Nanobody mutations at a helical surface of FlgN

The binder covers a helical surface of the flagellar protein FlgN from Gemmatimonadetes, where acidic and basic side chains lie among small hydrophobic patches. It is a nanobody (VHH) that starts out touching this surface with all three CDR loops and part of its framework.

Target sequence: MNIQIPVSAGELIDRITILRLKQARIRDRGKLANVTSELERLDEICERTIGPLEEAPLRVTARLRELEAVNRGIWDVEDKLRALERARDFGTRFIEAARQVYRLNDERHRLKRALSEDYGSAMLEEKSHASADTELDPA

Starting binder: QVQLVESGGALVQPGGSLRLSCAASGFTVSDYAMRWYRQAPGKEREWVAGMYGSRGSTSYEDSVKGRFTISRDDARNTVYLQMNSLKPEDTAVYYCNVYIKEEYWGQGTQVTVSS

Here is the predicted structure of the unmutated complex.
């Protein structure tokens, strides 16, 4: 059963970049088939709703490239954390890696918000702004 | 006191190469996302390249990918932008950037690509 919820453009794009990363890195054929199927579905939704990402304005494609790299960074640091855990190495290297996950996720959040503002938040903001203008006018 | 100082901008001929430097102080460059931007006359400042995380994941704006390389020297706390196959449209002031609770920018360094 697939549950459908409203999501921002930034959340949709973030999920696409994560699935692309998984598709490039996962070797298990069953997991890869699931990832590929999910990515195909999200690509279709993306094209139908906000359009092809590769044809977006420079501002959007730049943020997409940054988000891809940030998500690669998170994956790599999480792999490092798992290796340090297996080695029982909880010293300085573990602490530094854990802080990198936090900082990379802060960057990811900023990029997702910026992408949402490019596509959906501008329309949502215009609706909120119009409501505020209406309140100011009739009083 | 976060500070970024760019250098290495010059006048070069099309097809030439140039390496920009961004000397950082007040923070460790491997701890934060480091970015290069550029601004051509009359245009908005545009993202060019970024380096993310201590492992140095990189990304590039599509028009510079394959020509430009961002790199880092942790011992010198310095970020570089190696620019190869330079074109007239690469002419701009190049800025180094970091976000640490707020945006920090250097003063910029002028790159001019002209015959």
């Amino acid at each position: 059963m697939n549950i459908q919820i409203p999501v921002s453009a930034g959340e949709l794009i973030d999920r696409i970049t994560i699935l692309r990363l998984k598709q490039a890195r996962i070797r298990d054929r069953g997991k890869l088939a699931n990832v590929t199927s999910e990515l195909e579905r999200l690509d279709e939704i993306c094209e139908r709703t906000i359009g092809p990402l590769e044809e977006a304005p420079l501002r959007v494609t730049a943020r997409l490239r940054e988000l891809e790299a940030v998500n690669r960074g998170i994956w790599d640091v999480e792999d490092k954390l798992r290796a340090l855990e297996r080695a029982r190495d909880f010293g300085t290297r573990f602490i530094e890696a854990a802080r990198q996950v936090y900082r990379l996720n802060d960057e990811r959040h900023r990029l997702k918000r910026a992408l949402s503002e490019d596509y959906g938040s501008a329309m949502l903001e215009e609706k909120s702004h119009a409501s505020a203008d209406t309140e100011l006018d009739p009083a | 006191q976060v500070q970024l100082v760019e250098s290495g901008g010059a006048l070069v001929q099309p097809g030439g190469s140039l390496r920009l430097s961004c000397a950082a102080s007040g923070f460790t460059v491997s701890d934060y996302a480091m970015r290069w931007y550029r601004q051509a006359p009359g245009k908005e400042r545009e993202w060019v390249a970024g380096m993310y995380g201590s492992r140095g994941s990189t990304s590039y704006e599509d028009s510079v990918k394959g020509r430009f390389t961002i790199s880092r020297d942790d011992a010198r706390n310095t970020v570089y932008l190696q620019m190869n196959s330079l074109k007239p449209e690469d002419t701009a002031v190049y800025y180094c950037n970091v976000y640490i609770k707020e945006e920090y920018w250097g003063q910029g360094t002028q790159v001019t690509v002209s015959s």

All structures and binding changes are computed predictions, not measurements. Numbering runs sequentially along each chain rather than following an antibody scheme. Each step mutates the best binder so far, called the reference.

Step 1. R35I replaces a CDR1 arginine that forms salt bridges with target E66 and E107 while lying near the like charge of target R110. The mutation is predicted to strongly disfavor complex formation, and the reference stands. No reliable binding pose emerges, probably because isoleucine cannot pair with the two glutamates.

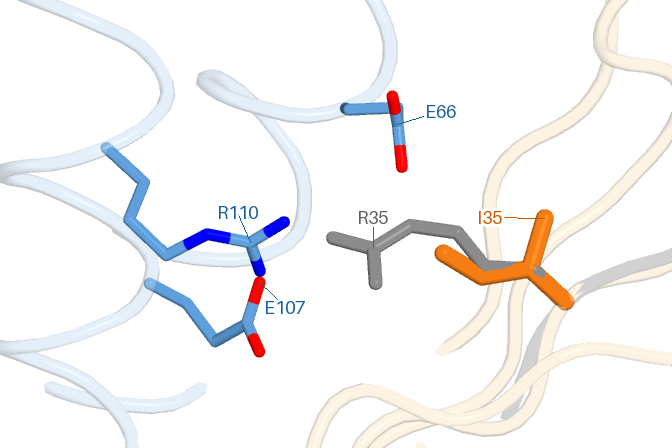
R35I beside target E66, E107 and R110, with the old side chain gray, the new one orange and target residues blue. Dashes in these pictures mark polar contacts in a single prediction; the text goes by what most predictions agree on, which may be fewer bonds.

Step 2. Y32W+K101G enlarges a CDR1 ring resting against target R103 and removes a CDR3 lysine with no stable target contact. The predicted effect on affinity is beneficial, and both mutations enter the reference. W32 still lies against target R103, while G101 makes no lasting contact. A broader ring or a more flexible CDR3 could account for the gain.

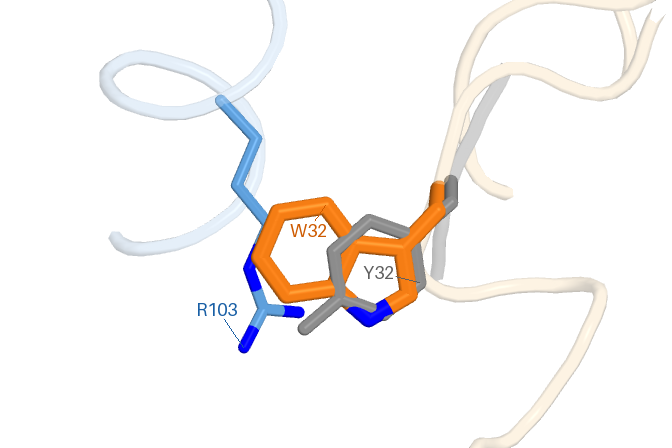
Y32W beside target R103.

Step 3. The binder is changed by R55W, at a CDR2 position with no steady partner. What follows for predicted binding is enhancement, and the mutation is kept. W55 lies against target V77, K80, A97 and Q100. The indole plausibly covers nonpolar surface that arginine leaves unused, and removing a positive charge near target K80 may also help.

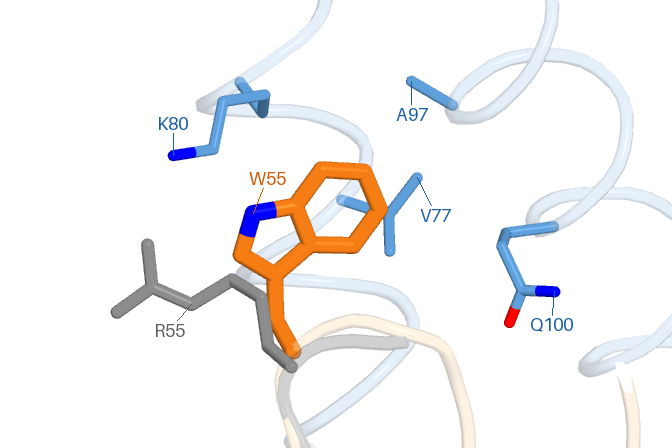
R55W with target V77, K80, A97 and Q100.

Step 4. W32Y+G56S returns the ring on target R103 to tyrosine and replaces a CDR2 glycine that has no consistent contact. The model suggests that affinity stays about where it was, so the reference is unchanged. Y32 retains the contact, and S56 finds no partner. A backbone hydrogen bond to target Q100 shifts from binder D31 to S30, and binder S54 gains a hydrogen bond to target E96. Either ring seems acceptable at position 32, although the two mutations could offset each other.

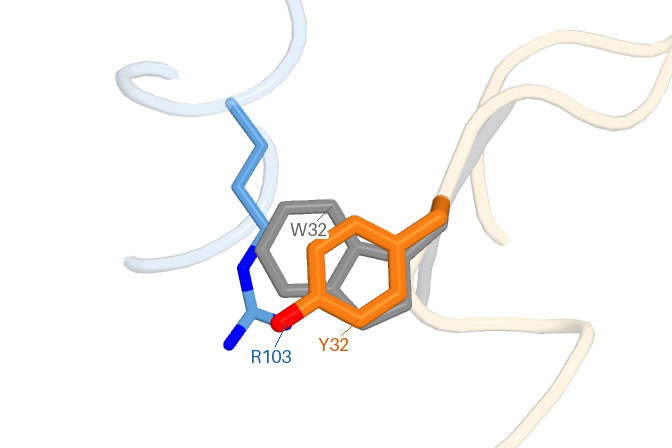
W32Y beside target R103.

Step 5. G53F+S54T+Y99D alters two loops. In CDR2, G53 grazes target Q100 and L104, and S54 touches Q100 and hydrogen-bonds to it through the backbone. In CDR3, Y99 leans on target R110. With these mutations in place, the binder is predicted to underperform the reference, and they are dropped. F53 reaches target R103, L104 and E107, T54 preserves the serine's contacts, and D99 forms a salt bridge with target R110. However, binder A33 loses target E107, and binder E103 loses its bridge to R110. The new contacts may simply displace more useful ones.

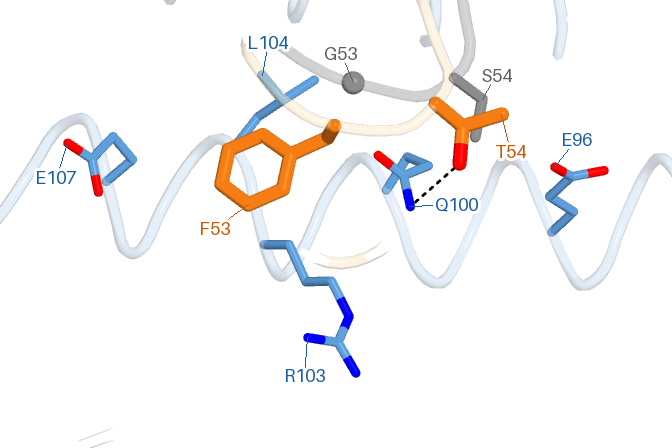
G53F+S54T with target E96, Q100, R103, L104 and E107.

Step 6. R35K+S59H exchanges the arginine bridging target E66 and E107 for lysine and enlarges a CDR2 serine lying against target R65. Introduced into the binder, the pair gives a predicted affinity that is severely compromised, and it is discarded. The binder cannot be placed with confidence. Lysine keeps the charge but may lack the reach and forked head needed to span both glutamates, though H59 could also be responsible.

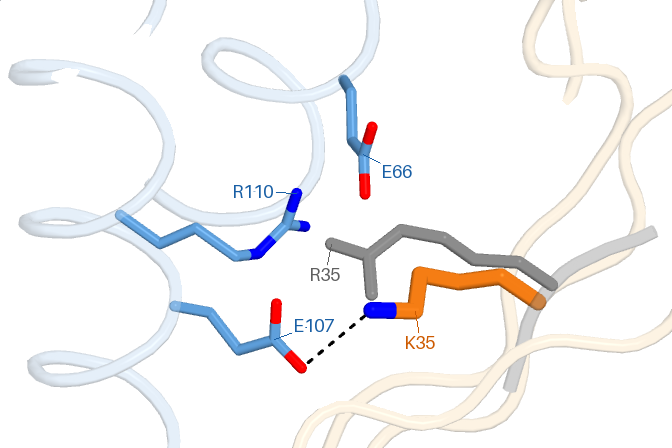
R35K with target E66, E107 and R110.

Step 7. W32L+Y52F+Y99H changes three aromatic residues. W32 rests on target R103 and Y99 on target R110, while Y52 in CDR2 covers target E66, A69 and V70 and hydrogen-bonds to E66. The combination is expected to strongly disfavor complex formation and is not kept. With no dependable pose, the cause is uncertain. Losing a hydroxyl while shrinking both surfaces that meet arginines may weaken too many sites together.

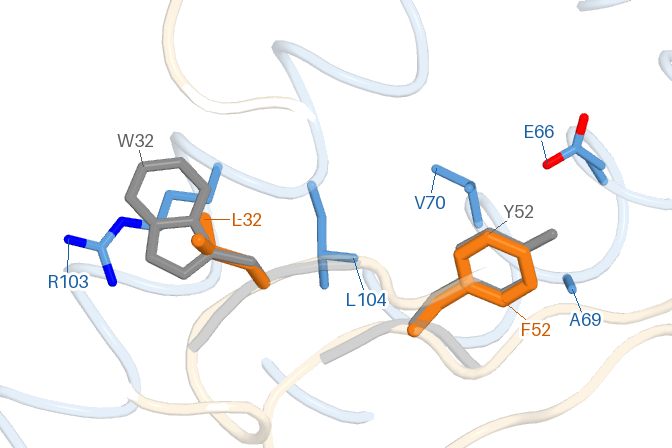
W32L+Y52F with target E66, A69, V70, R103 and L104.

Step 8. R35L puts leucine in place of the arginine paired with target E66 and E107. The computed effect on affinity is highly detrimental, so R35 stays. No convincing complex forms in the model. As with isoleucine, a hydrocarbon side chain presumably leaves the two carboxylates without their countercharge.

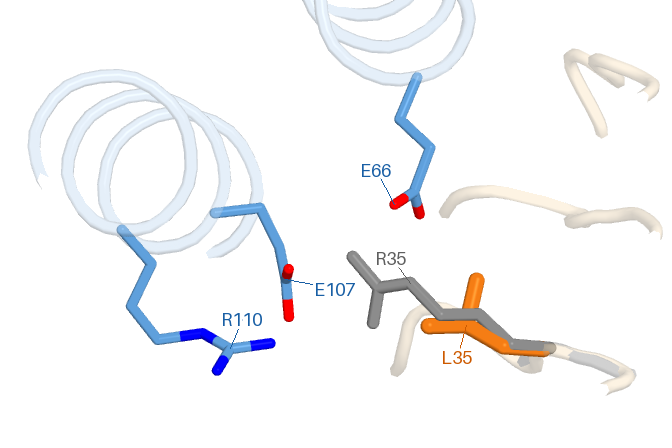
R35L with target E66, E107 and R110.

Step 9. The binder is changed by R35S+Y99M, replacing the partner of target E66 and E107 and the ring on target R110. Predicted binding is greatly impaired, and the reference holds. The pose is unresolved. Serine is polar but short and uncharged, so lost salt bridges are a likely cause, with the contribution of M99 unknown.

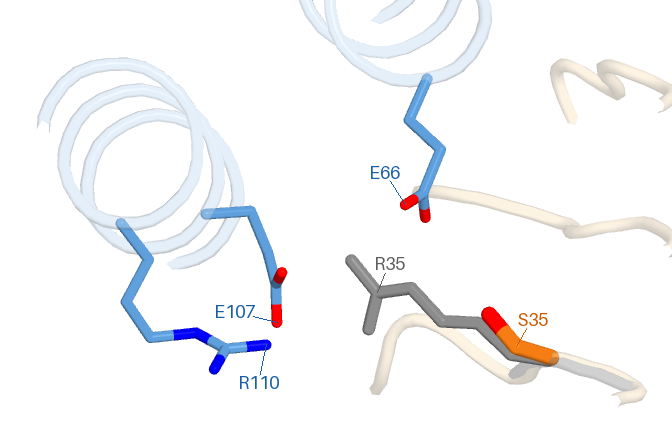
R35S with target E66, E107 and R110.

Step 10. A33V+S57R+S59K enlarges three small residues. A33 in CDR1 sits against target E107, S57 in CDR2 hydrogen-bonds to the backbone of target A69, and S59 touches target R65. The model suggests that affinity ends up far lower than before, and none is retained. No trustworthy pose is available. Valine may crowd target E107, and the added positive charges may repel target R65 and R72.

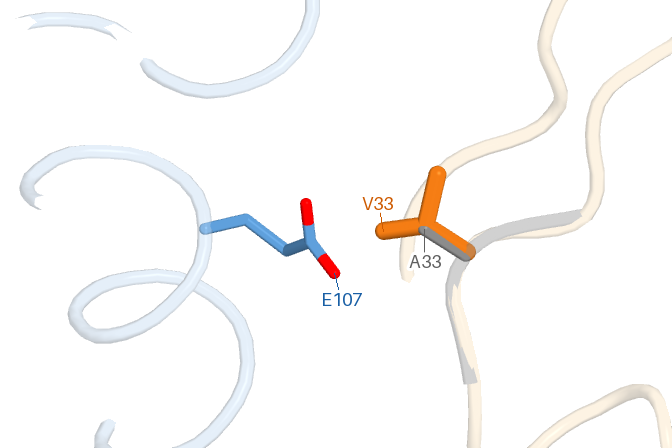
A33V beside target E107.

Step 11. D31Q+G56S+S59G replaces a CDR1 aspartate that has a salt bridge to target R103 and a backbone hydrogen bond to target Q100. It also changes the unengaged G56 and removes the serine side chain lying on target R65. With these in place, the binder is predicted to outbind the reference and replaces it. Q31 makes a backbone hydrogen bond to target R103, S56 remains unengaged, and G59 just brushes target A69 and R72. Binder S57 now rests on target R72, while binder S54 and W55 stop packing against target Q100 and binder E46 leaves target L58. Glycine may let CDR2 settle differently, but the contacts do not clearly explain the gain.

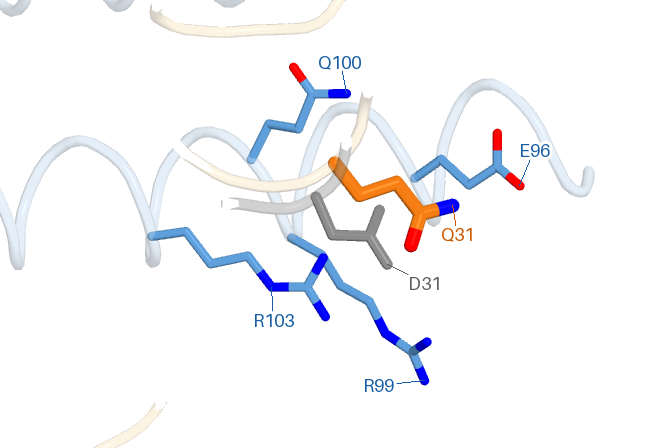
D31Q with target E96, R99, Q100 and R103.

Step 12. W55Y shrinks the ring covering target V77, K80 and A97. Introduced into the binder, it gives a predicted affinity that is roughly conserved, and the reference keeps W55. Y55 contacts only target K80. This suggests that an aromatic ring beside that lysine, in place of a like charge, matters more than covering the whole patch.

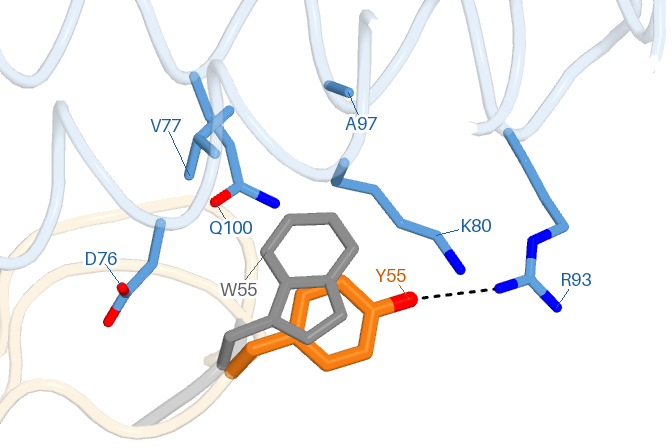
W55Y with target D76, V77, K80, R93, A97 and Q100.

Step 13. R35G+G53A+S57F removes the side chain bridging target E66 and E107, adds a methyl near target Q100 and L104, and replaces the serine contacting target A69 and R72. In the model, the set strongly disfavors complex formation, and it is dropped. No clear pose results. Losing R35 is probably sufficient, so little can be inferred about the other two mutations.

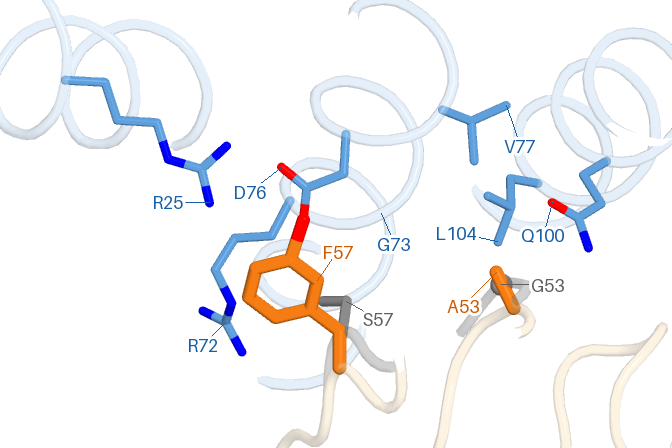
G53A+S57F with target R72, G73, D76, V77, Q100 and L104.

Step 14. W32Y+A33N+S57W changes the ring on target R103, the alanine against target E107 and the serine bonded to the backbone of target A69. The expected effect on affinity is severely detrimental, leaving the reference unchanged. The binding geometry is uncertain. Since Y32 is tolerated in step 4, crowding at position 33 or 57 is the likelier cause.

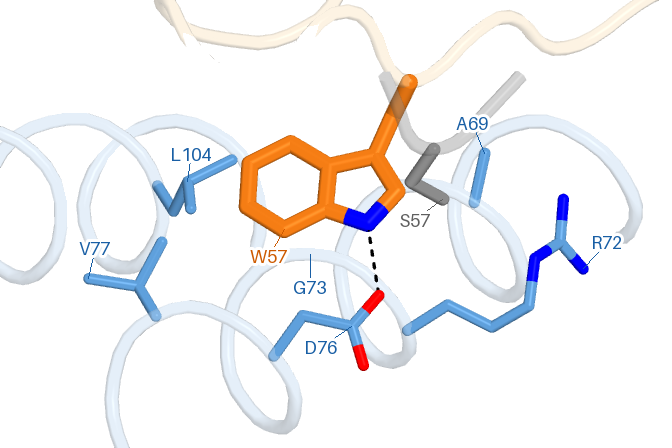
S57W with target A69, R72, G73, D76, V77 and L104.

Step 15. The binder is changed by Y52F+S57V, removing the hydroxyls that bond to target E66 and the backbone of target A69, respectively. What follows for predicted binding is impairment, and neither mutation is kept. F52 still covers target E66, A69 and V70, and V57 meets target A69, R72 and G73, but both hydrogen bonds are gone. Binder E46 regains target L58, and binder D62 approaches the like charge of target E54. Nonpolar contact apparently fails to replace the polar bonds, though their separate contributions are unknown.

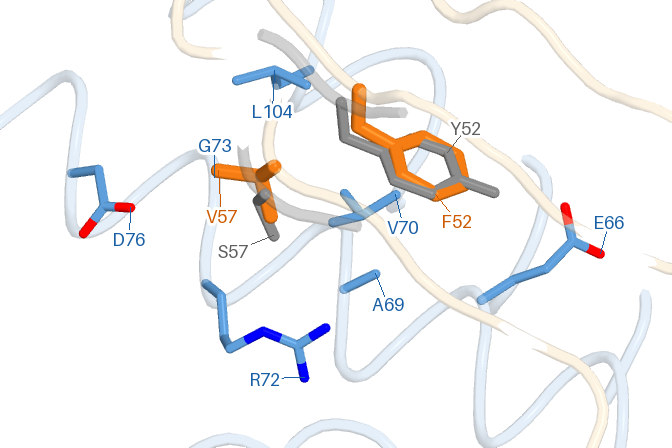
Y52F+S57V with target E66, A69, V70, R72 and G73.

The best design is the reference from step 11, carrying D31Q+Y32W+R55W+G56S+S59G+K101G. It is predicted to bind far better than the starting nanobody, and its interface is modelled with confidence.

Final binder: QVQLVESGGALVQPGGSLRLSCAASGFTVSQWAMRWYRQAPGKEREWVAGMYGSWSSTGYEDSVKGRFTISRDDARNTVYLQMNSLKPEDTAVYYCNVYIGEEYWGQGTQVTVSS

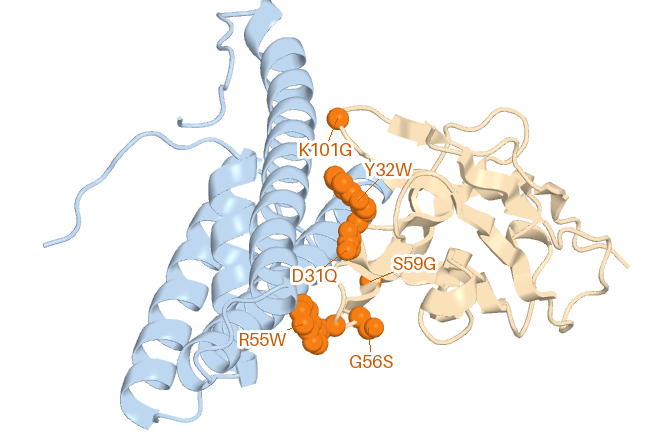
The final complex, with the target pale blue, the binder pale orange and side chains that differ from the start as orange spheres.

Above all, the predictions favor arginine at binder position 35, bridging target E66 and E107. They also favor tryptophan or tyrosine at 55 beside target K80. With less certainty, because these mutations come in groups, they favor aromatic rings at 32 and 99 against target R103 and R110, hydroxyls at Y52 and S57 for target E66 and the A69 backbone, and small residues at 33, 53 and 59. The salt bridge from binder position 31 appears dispensable. Binder W47 against target A62, R65 and E66, and salt bridges from binder E44, D62 and E103 to target R59, R65 and R110, respectively, support the modelled interface but are untested.

The predictions argue against replacing R35, and against combinations that add bulk at 33 and 57, place positive charges near target R65 and R72, or strip the hydroxyls from both 52 and 57.